# Nanobody substitutions against an SprT-like domain-containing protein

Target, SprT-like domain-containing protein: MLYLETTGYNYSQRRCEDIVLWFVAKYLPRHKLDITVNHRGLLREGVYGWCTVQDCDHRPRAFEIELHNRMDPILYTQTLLHELWHVYQHVKGNLKDKGSKRFWKGTDYSLADYSNQPWELEAMEMEIKLYHCYIGLGPESHGKGTPFPNRLTSS

Starting nanobody binder, numbered sequentially along the chain: QVQLQESGGGLVQAGGSLRLSCAASGSLSSYLGMGWYRQAPGKEREFVATILSNGKTLYADSVKGRFTISRDNAKNTVYLQMNSLKPEDTAVYYCAVRGPGRGPKYGRMIYWGQGTQVTVSS

A model of the two together, with the target as the first chain:
């Protein structure tokens, strides 16, 4: 069962919801999850997207995703799928935080540089693969609802 | 801060080839990946190809088998060899680097070049 909250400004709520619902139904269908997706200006903070565990280090099930607003639809979708893959990695136990340490599949990678973090390399690969899987589906494949949204809401 | 400069665009006939270059002012070895996006007039920007820090390459389905991405770390340069070009490849091609953000939080930042025009005539 998914609890999904979307917040912020200058984004497509429908696009956000369609992507998250599609992803969870396909990859995490049996988990009780609490996901918040907040949209705000992030470029002054130097990021396009961010995923934070909200409940605990042990068996996390609550997550906040923050996304830069005003992204074009492709960049938005790939960025959101990247952060959702971090949710997957945490829920499946491949990525674990324990205090100040971060483990990947049981191995301590706390000191790995960004370019050598296996969870980031996997998420980079998966954002592209998931995007092609998502965009390659027809309207009937997106839960009989909305296909991939065509553009961001402009204000 | 990374500065990116694309080159190698131009006009080419269908079936022809071009090689795009993207030179970076910073060290590429500290970034997760570098690649190419493109945008045709009136269309949304689309992913073309990326090469990750571990050497793995990823391609859009529309360019697989025709385009090859490669990297020269000594020159801080990434190349896109584009073969068997089609009119639908006509676009502005943007180099993009994926790496750590700037500021107190480490997230994922995308740095963009200015773009280089590729025009494929029939």

All structures and binding outcomes described here were computed predictions, not measurements.

1. The complex between the target and the p.Asn54Tyr/p.Lys105Asn candidate was predicted to be far less tight than that of its parent, the starting design. In the parent, binder Asn54 in CDR2 lay against target Leu121, and binder Lys105 in CDR3 against target Trp50. One substitution added a bulky ring, while the other shortened a side chain and removed its charge. The candidate could not be placed reliably on the target, so there were no new contacts to explain the loss or assign it to either substitution. Both were dropped.

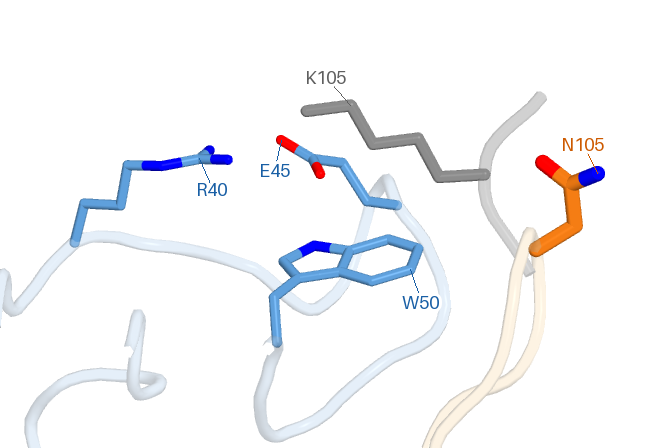
Close-up of p.Lys105Asn, with the old side chain in gray, the new one in orange, and target Arg40, Glu45 and Trp50 in blue. Only one of the repeated predictions is pictured each time, with dashes for its possible hydrogen bonds; the text counts only contacts that most of the models share.

2. For p.Gly107Ser, predicted affinity was essentially flat. Binder Gly107 in CDR3 only grazed target Val47, Trp50 and Tyr114, whereas the serine made a hydrogen bond from its backbone to Tyr114. The binder also shifted, bringing its Thr50 onto target Ile128 and taking its Leu52 off target Leu121. These gains and losses may have cancelled out, and the starting design remained the parent.

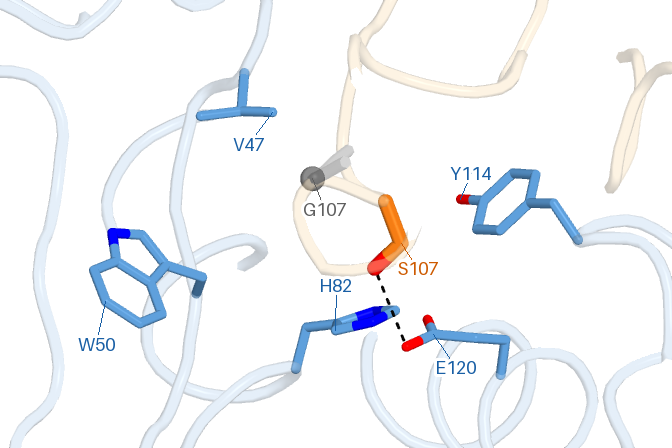
The p.Gly107Ser site with target Val47, Trp50, His82, Tyr114 and Glu120.

3. Owing to p.Arg108Leu, the modelled complex strengthened. Binder Arg108 in CDR3 had formed a salt bridge with target Glu83, hydrogen-bonded to His82 and rested against His82 and Tyr114. Leucine gave up those polar side-chain bonds and settled against target Thr79 and His82, while its main-chain pairing with target Tyr48 extended to Gly49. Elsewhere, binder Gly103 gained a backbone bond to target Glu45, and binder Leu52 left target Leu121. A compact nonpolar side chain probably let the loop sit better along the target strand, without the cost of stripping water from a charge. This candidate became the parent.

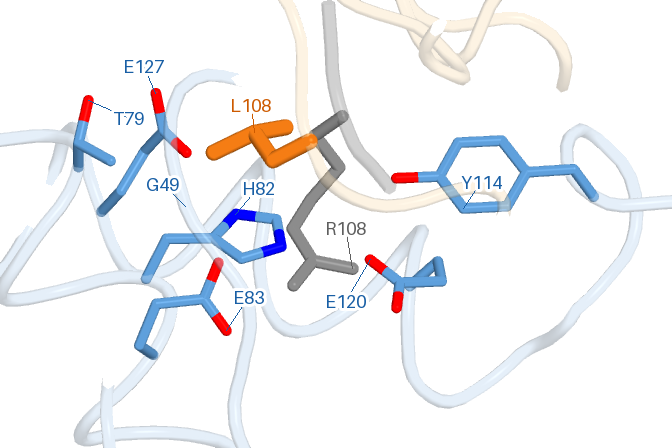
The p.Arg108Leu site with target Gly49, Thr79, His82, Glu83 and Tyr114.

4. Our model estimated that p.Arg102Asn did not appreciably change binding. Binder Arg102 in CDR3 engaged target Gly46 through a hydrogen bond between the two backbones, and asparagine kept that bond. Such a contact uses no side-chain atoms, which may explain why the arginine's length and charge were dispensable. The substitution was not carried forward.

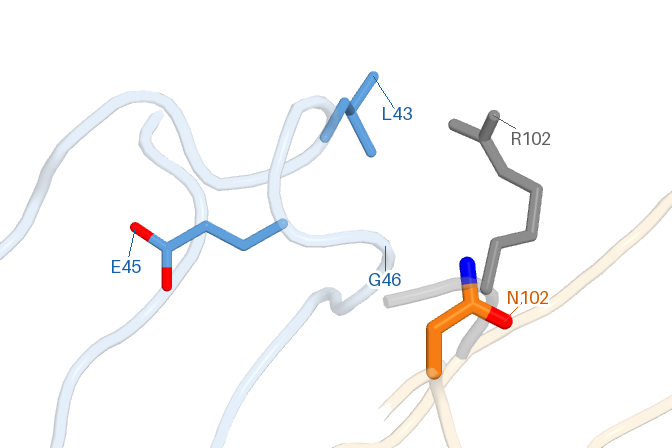
View of p.Arg102Asn beside target Leu43, Glu45 and Gly46.

5. The p.Ser53Val candidate was predicted to bind less tightly than the parent. Binder Ser53 in CDR2 had hydrogen-bonded to the backbone of target Ser115. Valine, which has no hydroxyl, merely brushed target Ser115 and Leu121. The bond between binder Gly103 and target Glu45 also disappeared. New packing of binder Leu52 on target Glu125 and binder Arg98 on target Glu127 apparently did not make up for the lost hydrogen bonds, and serine stayed.

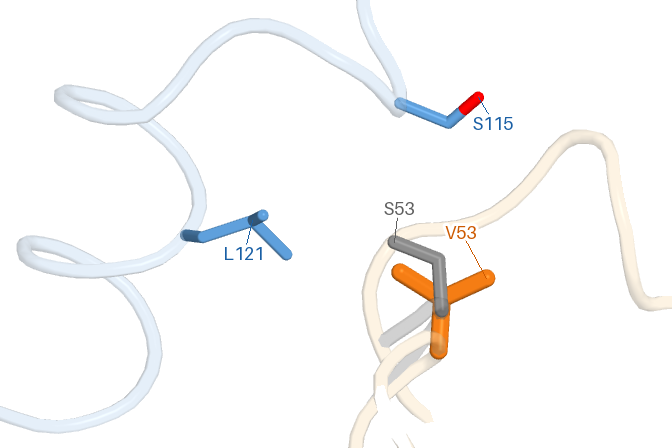
View of p.Ser53Val beside target Ser115 and Leu121.

6. For p.Gly107Ser, now made in the parent carrying Leu108, predicted affinity went down. The binder's glycine had made only glancing contact with target Val47, Gly49, Trp50 and Tyr114. Serine leaned on Val47, without the bond to Tyr114 seen in candidate 2. The contacts did not explain the loss, although glycine's backbone freedom may have mattered more once its neighbour paired more extensively with the target strand. Glycine was retained.

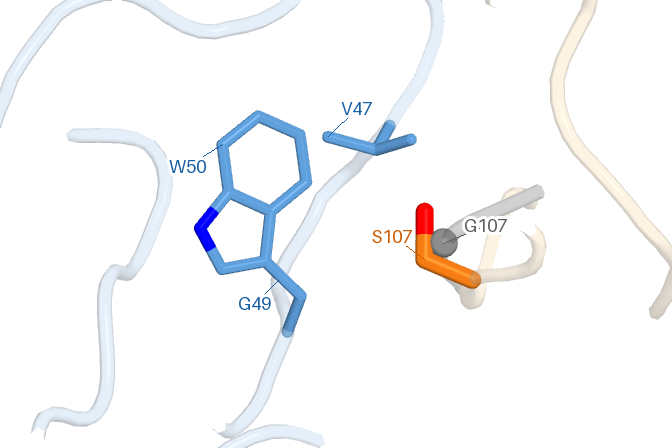
Close-up of p.Gly107Ser with target Val47, Gly49 and Trp50.

7. With p.Lys56Phe, the modelled complex weakened greatly. Binder Lys56 in CDR2 had both lain against target Glu125 and formed a salt bridge with it, despite sitting near the positive charge of target Lys129. Phenylalanine kept the packing and removed that repulsion, and binder Leu52 also reached Glu125, but the salt bridge was gone. The charge pair thus seemed to be worth much more than an aromatic surface beside this helix glutamate. The parent was unchanged.

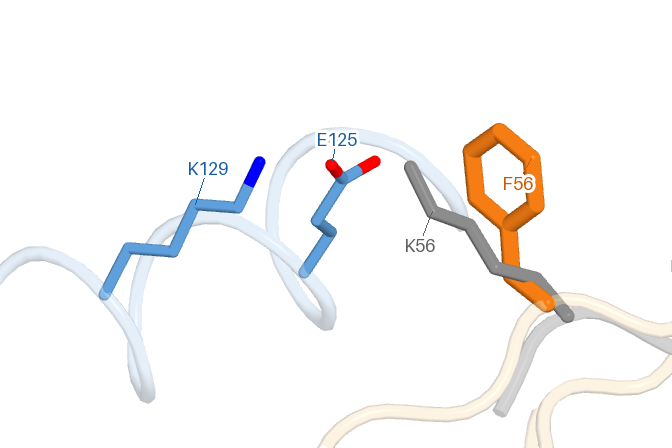
The p.Lys56Phe site with target Glu125 and Lys129.

8. Our model estimated that p.Leu52Ile/p.Arg102Pro boosted binding. In CDR2, binder Leu52 had touched target Met124, and isoleucine, which branches closer to the backbone, covered both Met124 and Glu125. In CDR3, proline at binder position 102 replaced the backbone hydrogen bond to target Gly46 with packing against the same residue. Binder Gly103 lost its bond to target Glu45. A better fit on the helix or a stiffer loop could each have helped, but neither substitution was tested alone. Both entered the new parent.

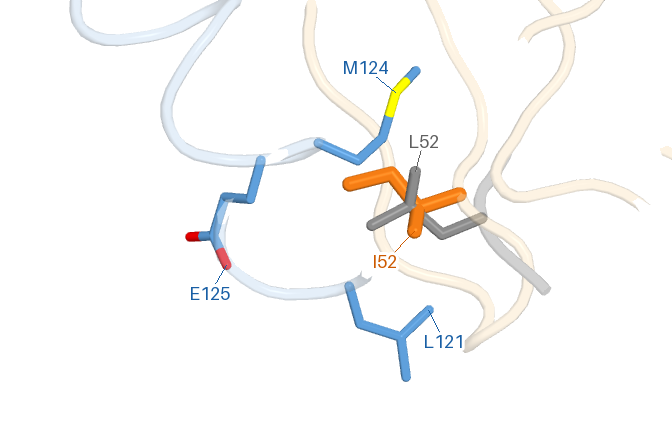
Close-up of p.Leu52Ile with target Leu121, Met124 and Glu125.

9. The p.Leu58Phe/p.Ile110Val candidate was predicted to bind far less tightly than the parent. Binder Leu58 in CDR2 had spanned target Glu125, Ile128 and Lys129, and phenylalanine lost the contact with Glu125. In CDR3, valine at binder position 110 still met target Tyr48 and Leu75, though with a smaller side chain. Binder Thr50 and Met109 gained contacts with target Ile128 and Gly46, respectively. A poorly fitting ring, thinner hydrophobic packing or both may have been responsible, but the contact changes were modest for so large a drop. Neither substitution was kept.

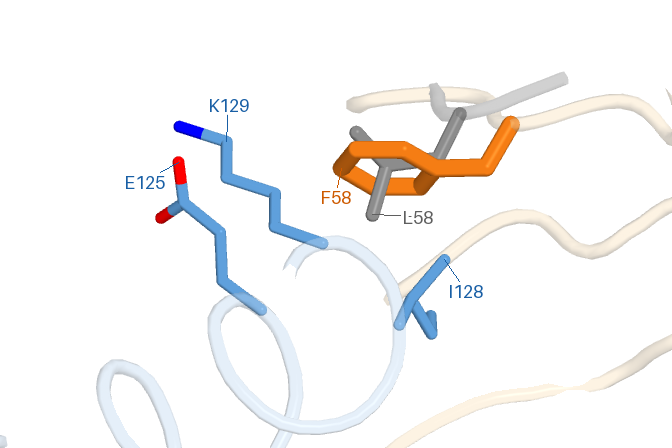
View of p.Leu58Phe beside target Glu125, Ile128 and Lys129.

10. For p.Leu108Ile, computed affinity stayed about level. The binder's isoleucine preserved the main-chain bonds to target Tyr48 and Gly49 and the contact with His82, while trading packing on Thr79 for packing on Gly49. The site appeared to accept either branching pattern in a nonpolar side chain of this size. The parent kept leucine.

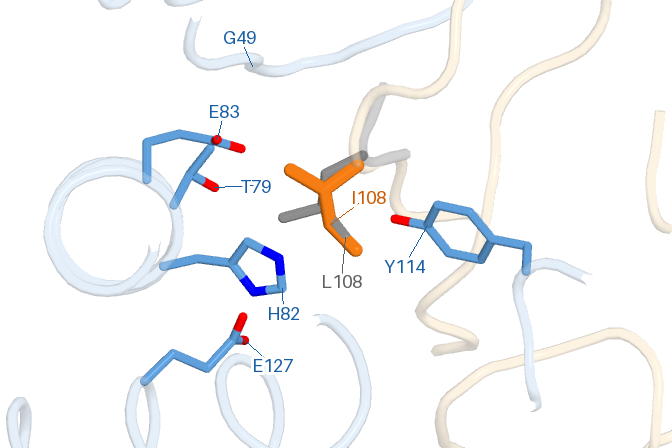
The p.Leu108Ile site with target Gly49, Thr79, His82 and Glu83.

11. Owing to p.Met109Phe, the predicted complex grew stronger. Binder Met109 in CDR3 had rested on target Leu43, Val47 and Tyr48. Phenylalanine held all of these and added Gly46, while binder Leu32 gained a contact with target Ser115. A broad, rigid ring probably covered this largely nonpolar patch better than the flexible methionine had. This candidate became the parent.

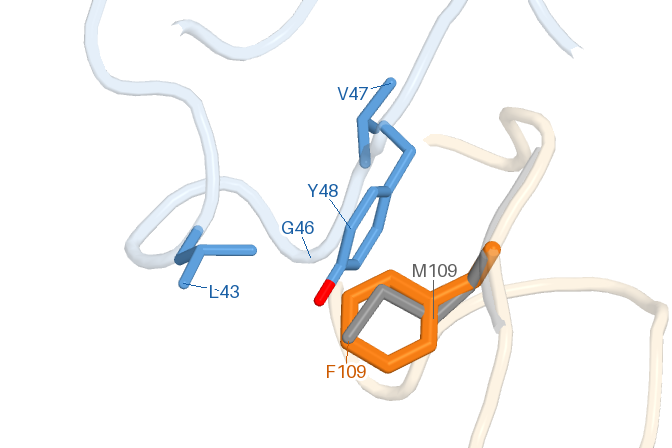
Close-up of p.Met109Phe with target Leu43, Gly46, Val47 and Tyr48.

12. Our model estimated that p.Leu32Tyr diminished binding. Binder Leu32 in CDR1 had nestled among target Tyr114, Ser115, Glu120 and Met124, and tyrosine kept all but Ser115. Binder Ile52 and Asn54 picked up target Leu121, but the binder's framework Arg45 came away from target Ile74. These scattered changes suggested that the larger ring was accommodated at some cost to the fit elsewhere. Leucine stayed.

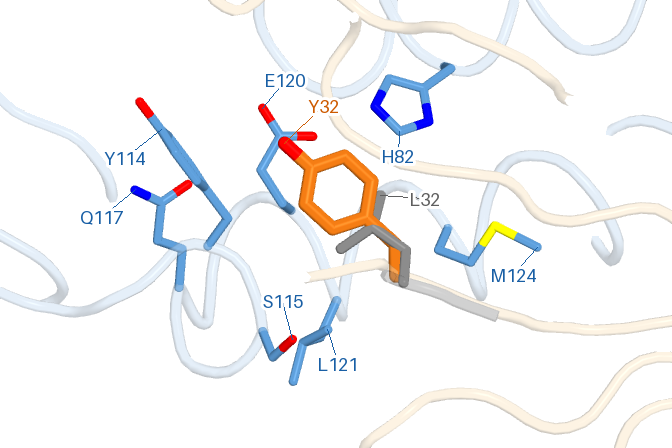
The p.Leu32Tyr site with target Tyr114, Ser115, Glu120, Leu121 and Met124.

13. The complex between the target and the p.Leu108Glu/p.Phe109Tyr candidate was predicted to be far weaker than the parent's. Glutamate at binder position 108 kept the strand pairing and hydrogen-bonded to target His82 and His86, but it lost leucine's contact with Thr79 and put a negative charge near target Glu83 and Glu120. Binder Tyr109 touched the same residues as phenylalanine had. Binder Leu32 exchanged target Ser115 for Leu121, and binder Arg45 lost target Ile74. Charge repulsion was a plausible cause, although an effect of the added tyrosine hydroxyl could not be excluded. Both substitutions were dropped.

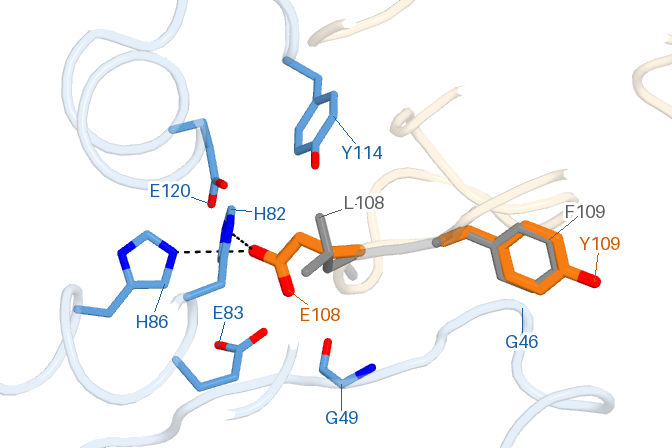
View of p.Leu108Glu/p.Phe109Tyr with target Gly46, His82, Glu83, His86 and Glu120.

14. For p.Leu58Gly/p.Tyr59Leu, predicted affinity fell steeply. Binder Leu58 had pressed against target Glu125 and Ile128, whereas glycine scarcely reached Ile128 and His132. Its CDR2 neighbour Tyr59 had been marginal to the interface, and leucine there made a hydrogen bond from its backbone to target His132. The binder shifted, so that its Leu32 lost target Ser115 and its framework Tyr37 lost packing on target Ile74 and Gln78. Removing the Leu58 side chain may have taken away a support against the helix, though the two substitutions were not separated. The parent was retained.

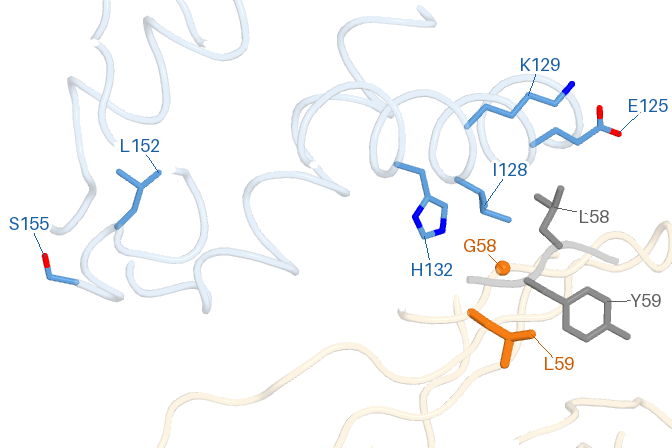
View of p.Leu58Gly/p.Tyr59Leu with target Glu125, Ile128, His132, Leu152 and Ser155.

15. With p.Thr57His/p.Leu108His, the modelled complex weakened greatly. Binder Thr57 in CDR2 had hydrogen-bonded to target Ser155, and histidine found no lasting partner. At binder position 108, histidine bonded to target Glu83 and lay against Gly49 and His82, but lost the main-chain bond to Gly49 and the packing on Thr79. Binder Arg98 also lost its hydrogen bond to target Thr79 and binder Arg45 left target Ile74, while binder Leu32 and Asn54 gained target Leu121. As with arginine at 108, engaging Glu83 came with reduced strand pairing, but either substitution could have caused the drop. Neither was kept.

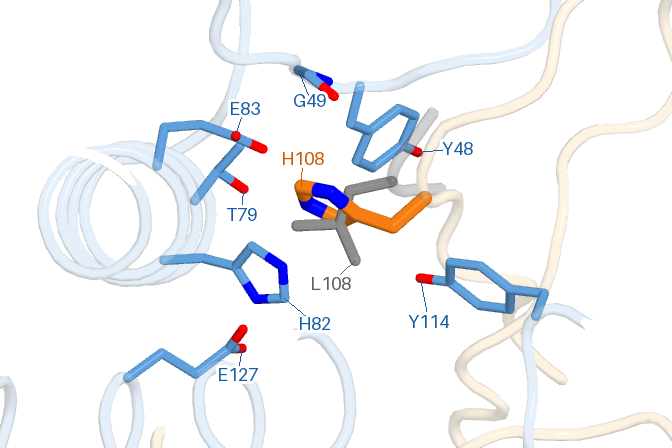
Close-up of p.Leu108His with target Tyr48, Gly49, Thr79, His82 and Glu83.

16. Our model estimated that p.Leu108Ile, this time beside binder Phe109, left binding about the same. As in candidate 10, isoleucine kept the backbone bonds to target Tyr48 and Gly49, stayed against His82 and moved its other packing contact from Thr79 to Gly49. The neighbouring ring did not seem to alter the site's tolerance for the two isomers. Leucine again remained.

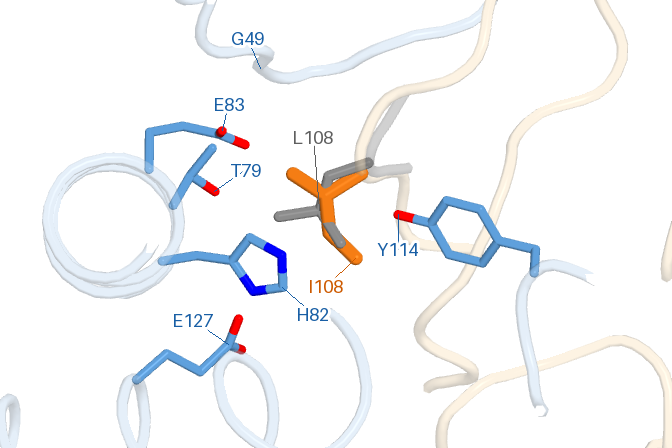
View of p.Leu108Ile beside target Gly49, Thr79, His82 and Tyr114.

17. The p.Phe109Gln candidate was predicted to bind less tightly than the parent. The binder's phenylalanine had covered target Leu43, Gly46, Val47 and Tyr48. Glutamine hydrogen-bonded to the Gly46 backbone but packed only against Tyr48. Binder Lys105 also lost its salt bridge to target Glu45, and binder Arg45 its contact with target Ile74. The new polar bond apparently could not replace broad nonpolar coverage, and the substitution was dropped.

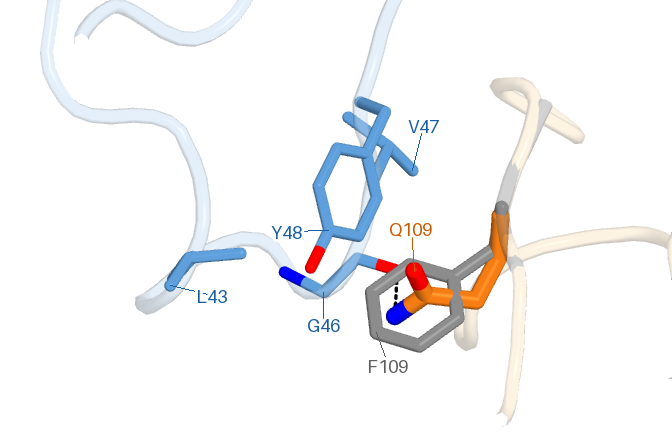
The p.Phe109Gln site with target Leu43, Gly46, Val47 and Tyr48.

The best design overall was candidate 11, which carried p.Leu52Ile/p.Arg102Pro/p.Arg108Leu/p.Met109Phe. It was predicted to bind far better than the starting design, and its interface was modelled with confidence.

Final sequence: QVQLQESGGGLVQAGGSLRLSCAASGSLSSYLGMGWYRQAPGKEREFVATIISNGKTLYADSVKGRFTISRDNAKNTVYLQMNSLKPEDTAVYYCAVRGPGPGPKYGLFIYWGQGTQVTVSS

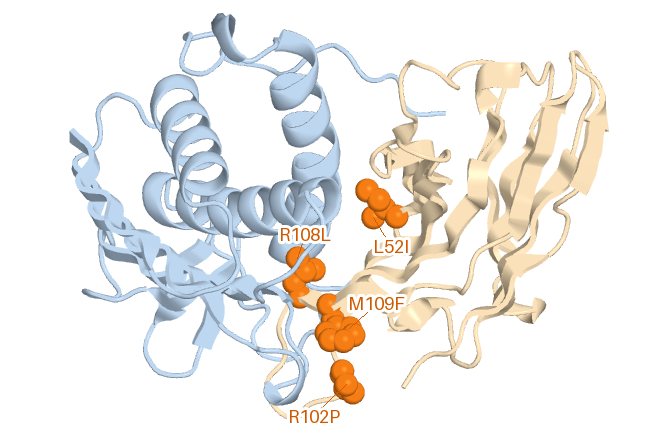
The whole final complex, with the target in pale blue, the binder in pale orange and the side chains that differ from the start as orange spheres.

Against this target, the predictions favored a CDR3 that paired its backbone with target Tyr48 and Gly49 and presented nonpolar side chains around that strand. Binder position 108 did best with leucine or isoleucine against target His82, and position 109 with phenylalanine over target Leu43 and Gly46 to Tyr48. Glycine was preferred at 107, and Ile110 bridged target Tyr48 and Leu75. Binder position 102 did not need a positive charge.

Along the target helix bearing Met124, Glu125 and Ile128, the predictions favored aliphatic binder residues (Leu32, Ile52 and Leu58) together with Lys56 as a charge partner for Glu125. The evidence for positions 52, 58 and 110 came only from paired substitutions. Binder Arg98 and Arg45 formed salt bridges with target Glu127 and Asp72, respectively, and the binder's framework Tyr37 and Phe47 added packing, but none of these was varied.

The single changes that the predictions disfavored were aromatic rings at binder positions 32 and 56, valine at 53, glutamine at 109, and serine at 107 next to Leu108. Charged or polar residues at 108 also looked unfavorable, clearly for arginine and less certainly for glutamate and histidine. At both 108 and 109, designs with well-fitted nonpolar side chains were predicted to bind better than those offering extra side-chain hydrogen bonds.